User: The target is a FAS1-like dehydratase domain-containing protein from Alkalihalophilus.

Target sequence: MRINRSHNYTPFKIEQGKVREFARSLGLTNPIYYDQQAAIEKEYRGVVAPPTFATVIDYTNQRDIYQFFKELNLSPQHVLHGELEYEYVRDMFSGDTISAEVTLEREVVKQKKTFYYTKTIYHNQFGELVLIARSTIIDIKGGGHES

Starting binder: QFPLFDDESAIRANAEYMFELFGAQVMFFMEIDGKKIVKAFGGNIEKAKRFIKKQAKEGKLKKITVVPKKQKEKARKLLKELKEKYGVEVKLIE

Computed backbone of the complex, before any changes:
């Protein structure tokens, strides 16, 4: 019904302080997440964003994912996450600016629930693909396609 | 390329994060056809198991680490099969 509806994220600058804060909250100890010199010694251009850092981009960048939910008439309080896949193509580092586009690929009504299958494609400031995310979002209030 | 896949403590920490944030029950960290793939599941993993076995049968699955909060016996059985039948490098983090 709304297949191929898409939303472009506001570009997100990965700040070293935000990577450190995220890494600390996870209890990560490898200095590549904290110390730029340690990262440079491993030939990285900045501290390394941990793989799940994409969730910070999704949920804190101008609330872009919530705007996409709004366009689908979904309330964040009434959705469940089914599955999430990250395909990592390139590392992300502090200093990178990440652009992304989320697309609704499939919508299935099943057992009074609506399943939304989304794909998000992330690029760095060089136009290089860094990450592909695929997600299943489940609307437990009967779906958003009736508005 | 991805230090996470070589660091068991990092894998565990990211899995615990996903268990708490999204209600995930099982995490898969994989190297498939030269690509690093992470899958998080909040439900039944049977479809994921079929996908993973297919990649292994085609010679594309090099390494897999599983962090199961739930469905632990299914995870153990899958990893045993992948190792014994296809020679895949496997790791289980419980």

All structures and binding outcomes here come from computation rather than experiment. What happens in the first step, with binder mutations F2L and L4F?

Model: Computed binding goes up, making this the parent for the next step. In the binder's opening loop, F4 keeps the contact L4 has with target P51 and also reaches Y88. Binder L2 gives up target R90 but gains a backbone hydrogen bond to D91. Either mutation could be responsible.

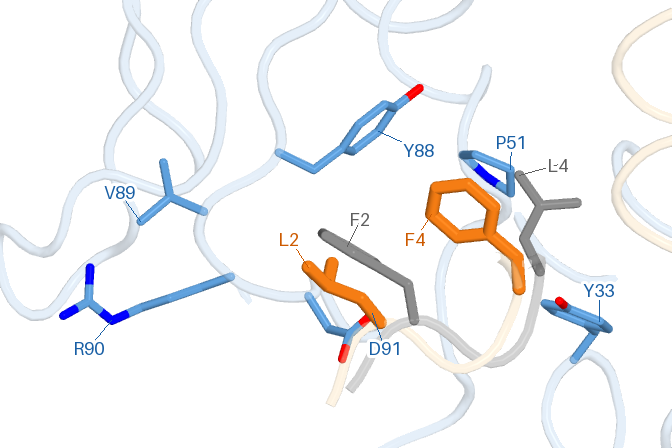
F2L and L4F near target P51, Y88 and D91, with old side chains gray, new ones orange and target residues blue. Only one of the repeated predictions is pictured each time, with dashes for its possible hydrogen bonds; the text counts only contacts that most of the models share.

User: What about F4I, A10L and K47R?

Model: Computed binding goes down, so the parent stays. Binder L10 meets target L28, and R47 forms a salt bridge with target E83. However, binder positions 2 and 4 both lose target Y88, which may outweigh those gains.

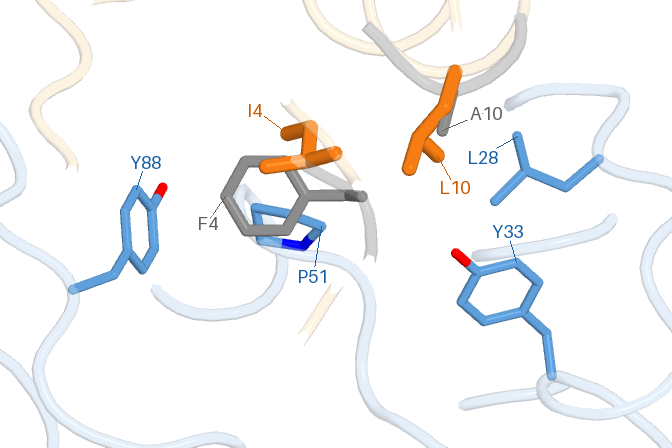
F4I and A10L beside target L28, P51 and Y88.

User: And N14H, Y17H and A40D?

Model: Together they send computed binding up, and all carry forward into the new parent. On the first helix, H14 trades asparagine's hydrogen bonding to target T52 for a bond to Y88, and its ring lies against Y86 and Y88. Binder H17 keeps tyrosine's neighbors but hydrogen-bonds to target T52 instead of T55. On the second strand, D40 retains the backbone pairing with target L84. The histidines plausibly suit this partly polar, partly aromatic surface, though neither is tested alone.

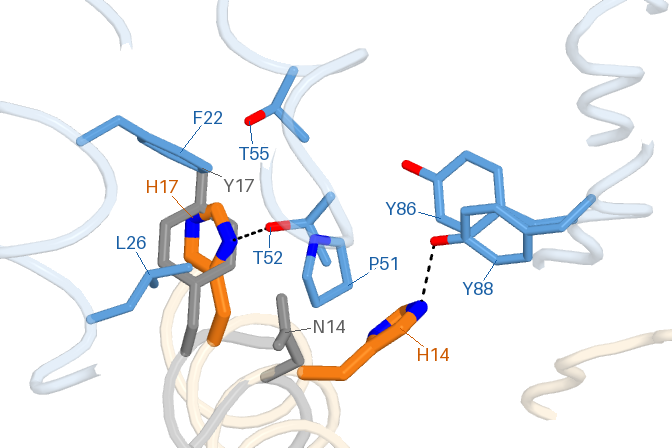
N14H and Y17H among target T52, T55, Y86 and Y88.

User: How do A10S, K36A and D40L fare?

Model: They take computed binding down. The binder strand stays paired, with A36 now touching target Y88 and L40 resting on target L84, while S10 remains peripheral. The cost may lie in the loop, where binder L2 loses target R90 and D91.

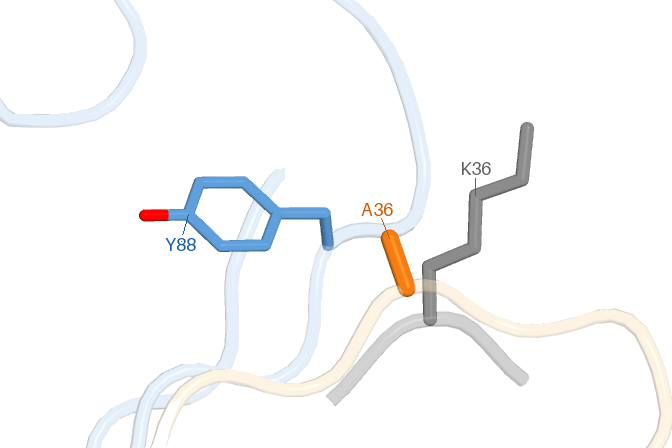
K36A next to target Y88.

User: What do H14I, M18Q and K36R do?

Model: Computed binding drops. Binder I14 holds only target P51, losing T52, Y86 and Y88, and binder Q18 slips off target T52. R36 preserves the binder's strand pairing. Isoleucine has neither histidine's ring nor its hydrogen-bonding nitrogens, which probably contributes.

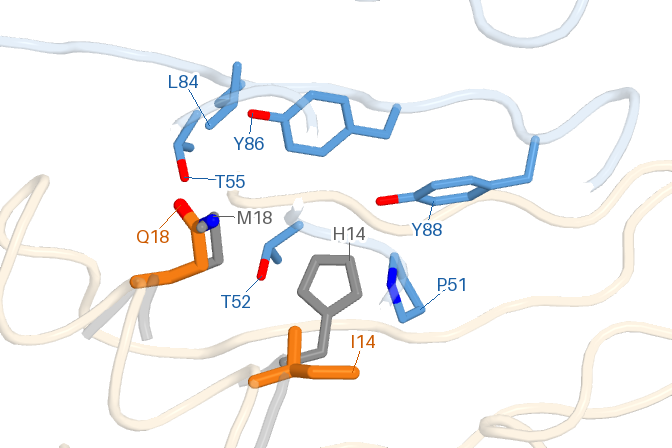
H14I and M18Q with target P51, T52, Y86 and Y88.

User: Do Q1R and F41W change anything?

Model: Computed binding holds about level, and the parent is kept. Before and after, binder position 1 only grazes target Y44 and D91, as position 41 does target E83.

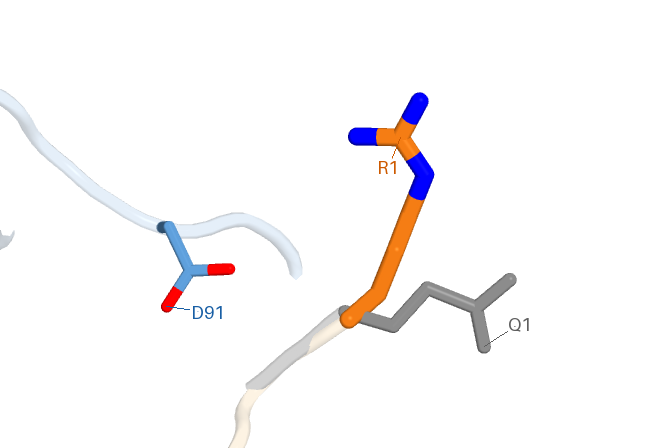
Q1R near target D91.

User: What follows from M18L, K35N and K39R?

Model: This step brings computed binding down. Binder L18 still touches target T52, and R39 keeps the salt bridges to target E83 and E85. The shorter, neutral N35 largely loses target E87, a possible cause on this acidic strand.

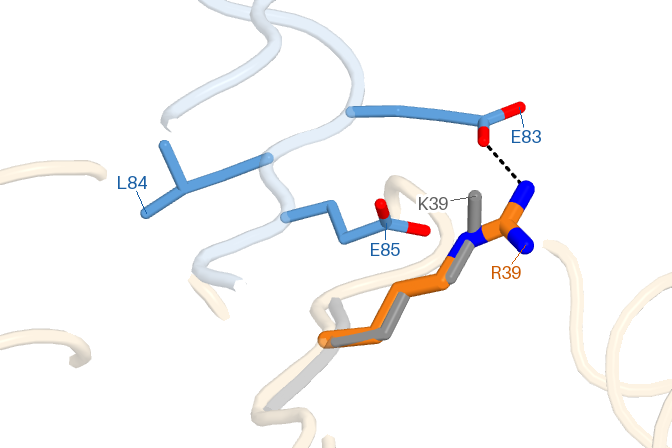
K39R opposite target E83 and E85.

User: And F4Y with A10M?

Model: Computed binding goes down sharply. Binder Y4 keeps target P51 and Y88, and M10 fills space by target L28, Y33, P50 and P51 that alanine hardly reaches. Yet binder L2 loses its hydrogen bond to target D91, and P3 leaves target I32. The added bulk may displace the loop.

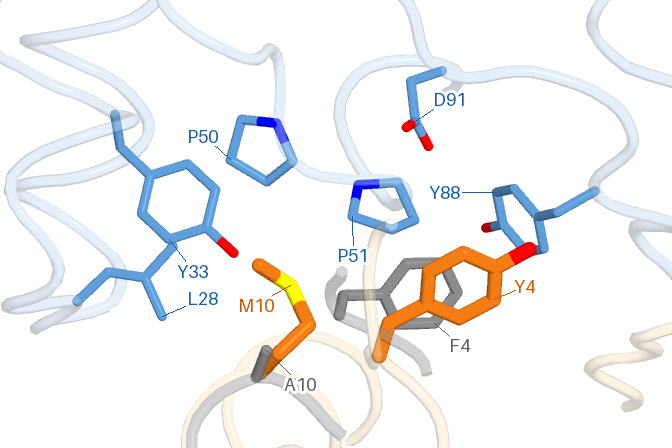
A10M and F4Y amid target L28, Y33, P51 and Y88.

User: How about P3I and K47E?

Model: There is little change in computed binding, so neither is kept. Binder I3 adds target Y44, V48 and D91, but E47, on the second helix, replaces a salt bridge to target E83 with a like charge nearby. The effects may cancel.

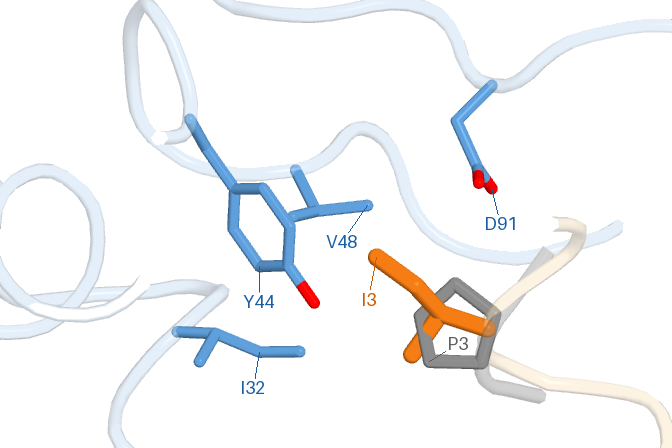
P3I with target I32, Y44, V48 and D91.

User: What comes of F4Y, D7N and D40Q?

Model: Computed binding falls. Binder Y4 loses target Y88, and N7 gives up a faint contact with target N30. Binder Q40 adds a hydrogen bond to the backbone of target G82 and leans on L84, apparently without compensating.

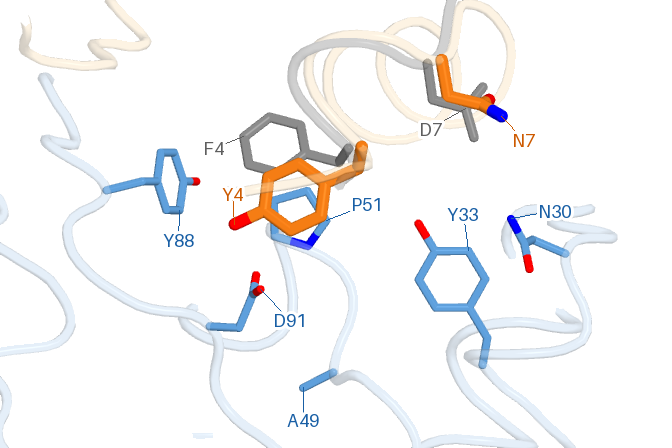
F4Y and D7N near target N30, P51 and Y88.

User: And Q1P, P3K and K39M?

Model: They leave computed binding about where it is, and the parent stands. Binder P1 stays peripheral, while K3 exchanges target I32 for a hydrogen bond to the backbone of target K42. Binder M39 still lies against target E85 without lysine's salt bridges, suggesting that those are dispensable or their loss is offset.

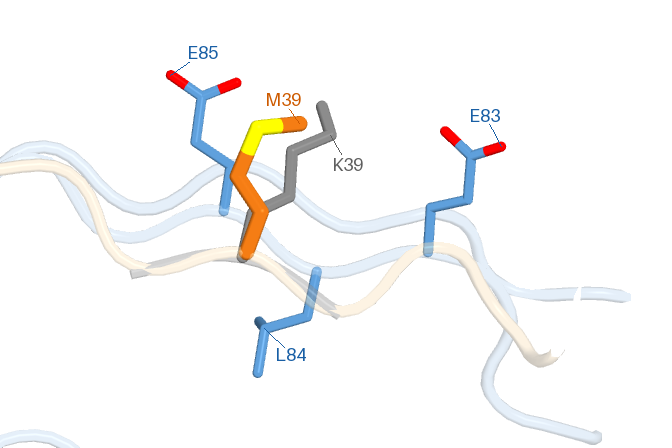
K39M beside target E83 and E85.

User: What about M18N, K35R and G42N?

Model: Again computed binding is essentially unchanged, and nothing carries forward. Binder N18 swaps target T52 for a hydrogen bond to Y86, R35 adds a salt bridge to target E87, and N42 settles against target G82 and E83. The contacts don't explain why no gain follows.

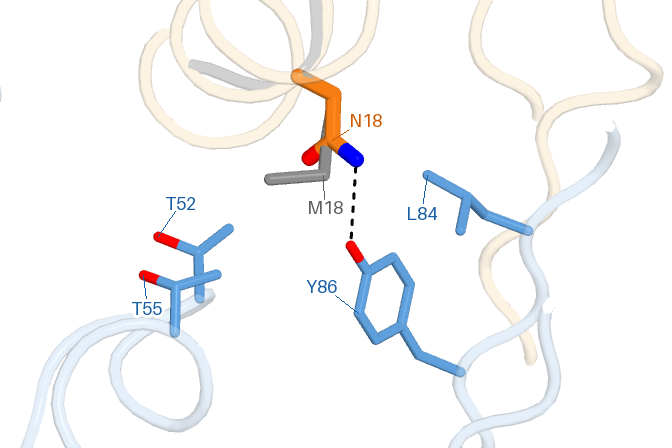
M18N near target T52, L84 and Y86.

User: How does the parent respond to A10K, I37Y and F41M?

Model: Its computed binding goes far down. Locally little changes: binder K10 stays marginal, Y37 keeps target E85 and E87, and M41 meets target E83. Binder L2 loses target R90 and D91, but milder declines share that loss, so the size is unexplained.

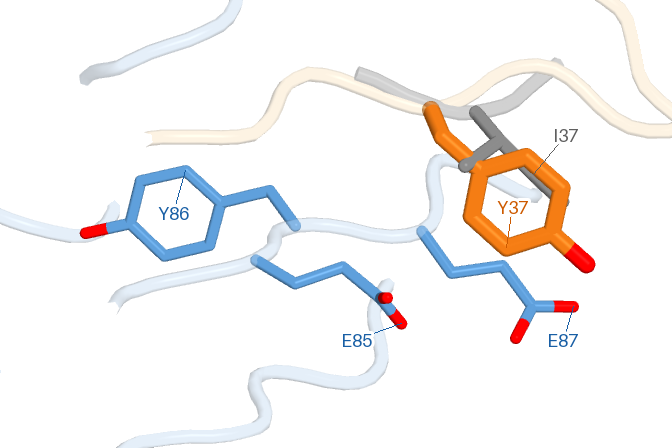
I37Y across from target E85, Y86 and E87.

User: What happens with F4L, H17F and M18F?

Model: Down goes computed binding. Binder F18 gains target L84 and Y86, but F17 cannot make histidine's hydrogen bond to target T52. Binder L4 loses target Y88, and H14 no longer nestles against target Y86 and Y88, perhaps crowded by F18.

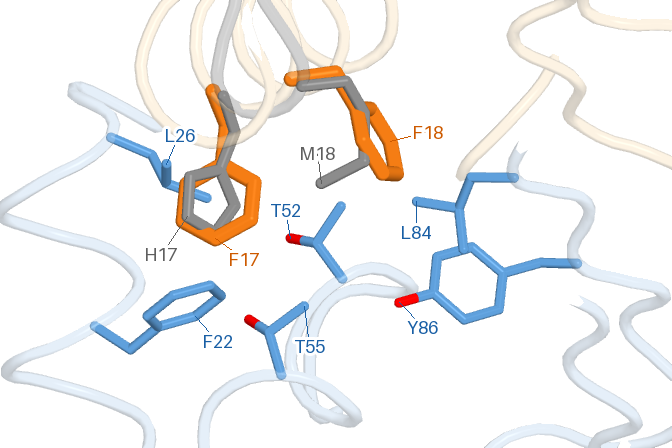
H17F and M18F among target F22, L26, T52, L84 and Y86.

User: And L2Q, F22L and D40L?

Model: The result is a large drop in computed binding. Binder Q2 leaves target Y88 and R90 and hydrogen-bonds to Y33, A49 and D91. The smaller binder L22 loses target H81 and scarcely reaches L84, which binder L40 now touches. Disturbing both the loop and the first helix may explain the size.

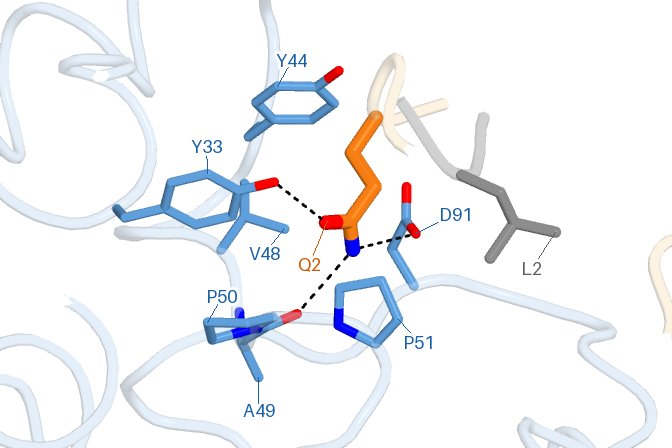
L2Q with target Y33, A49, P51 and D91.

User: What do L2R, H17F and K36M give?

Model: Computed binding falls steeply. Binder R2 trades leucine's contacts for a hydrogen bond to the backbone of target V89, and F4 loses target Y88. Binder F17 again lacks the bond to target T52, while M36 stays paired. Both the rearranged loop and the missing bond could contribute.

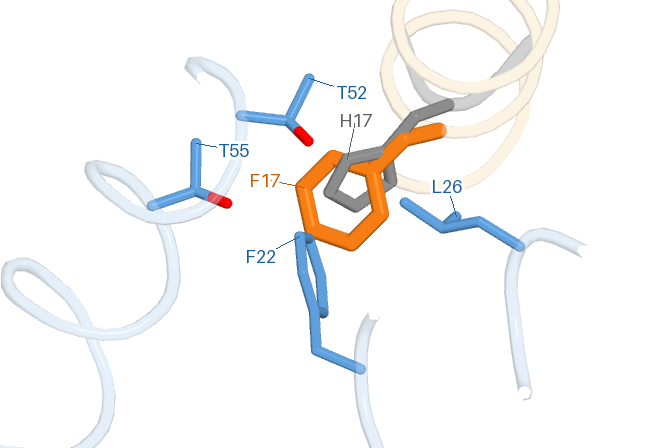
H17F beside target F22, L26, T52 and T55.

User: How about L2F, K39R and F41L?

Model: These mutations move computed binding down. Binder F2 keeps leucine's contacts and adds target V89, and L41 stays marginal. Target E83 loses its salt bridge from binder position 39 and its packing with binder K47, but similar losses are tolerated separately in earlier steps, so the cause is unclear.

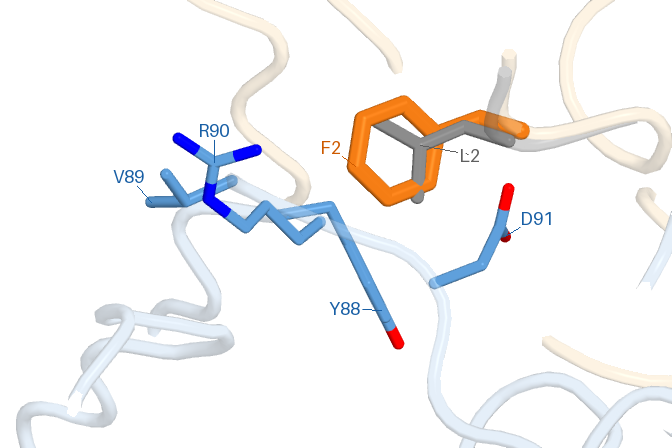
L2F against target Y88, V89, R90 and D91.

User: And L2F and F41L with A13L instead?

Model: Computed binding goes down a long way. Binder F2 behaves as before, and L13 touches target G27 as well as L28. Its neighbor H14 loses target Y86 and Y88, hydrogen bond included, suggesting that bulk at position 13 shifts the helix.

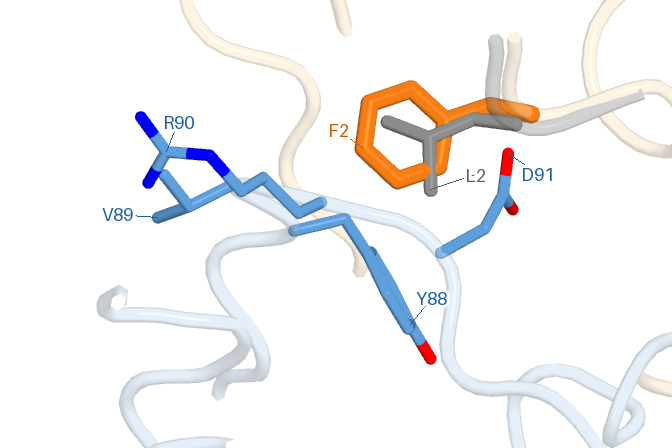
L2F alongside target Y88, V89, R90 and D91.

User: Which design comes out best?

Model: The parent carrying F2L, L4F, N14H, Y17H and A40D. Its computed binding is far above that of the start, and its interface is predicted with confidence.

Final binder: QLPFFDDESAIRAHAEHMFELFGAQVMFFMEIDGKKIVKDFGGNIEKAKRFIKKQAKEGKLKKITVVPKKQKEKARKLLKELKEKYGVEVKLIE

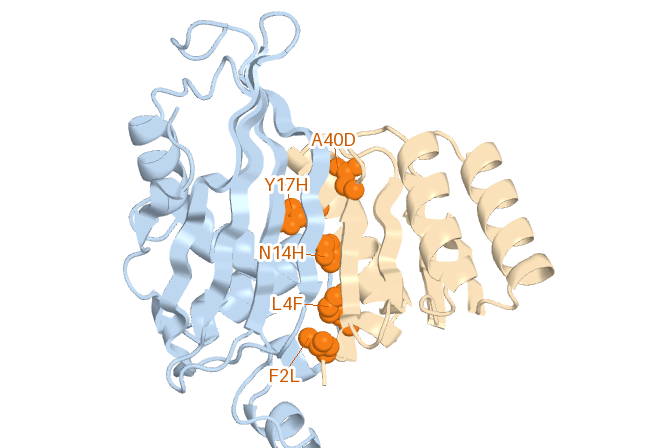
The whole final complex, with the target pale blue, the binder pale orange and side chains that differ from the start as orange spheres.

User: What does this target want from a binder?

Model: The predictions favor a binder that surrounds target Y88 from its loop, helix and strand. Because mutations always come in groups, preferences at single positions are inferences.

In the loop, they favor hydrophobic L2 and aromatic F4, covering target P51, Y88, R90 and D91. On the first helix, they favor compact rings that can hydrogen-bond: H14 to target Y88 and H17 to target T52. Further along, nonpolar binder M18, L21 and F22 cover target T52, T55, H81 and L84.

Binder positions 36, 38 and 40 pair by backbone with target Y88, Y86 and L84, and replacements for D40 appear only in losing steps. Binder K35, K39 and K47 face the target's glutamates, though an extra salt bridge there brings no clear predicted gain.

The predictions argue against enlarging binder A10 or A13, putting glutamine or arginine at position 2, replacing F4, or exchanging either histidine for a purely hydrophobic residue. New contacts appear to be worth little when they loosen the binder's hold on target Y88 and D91.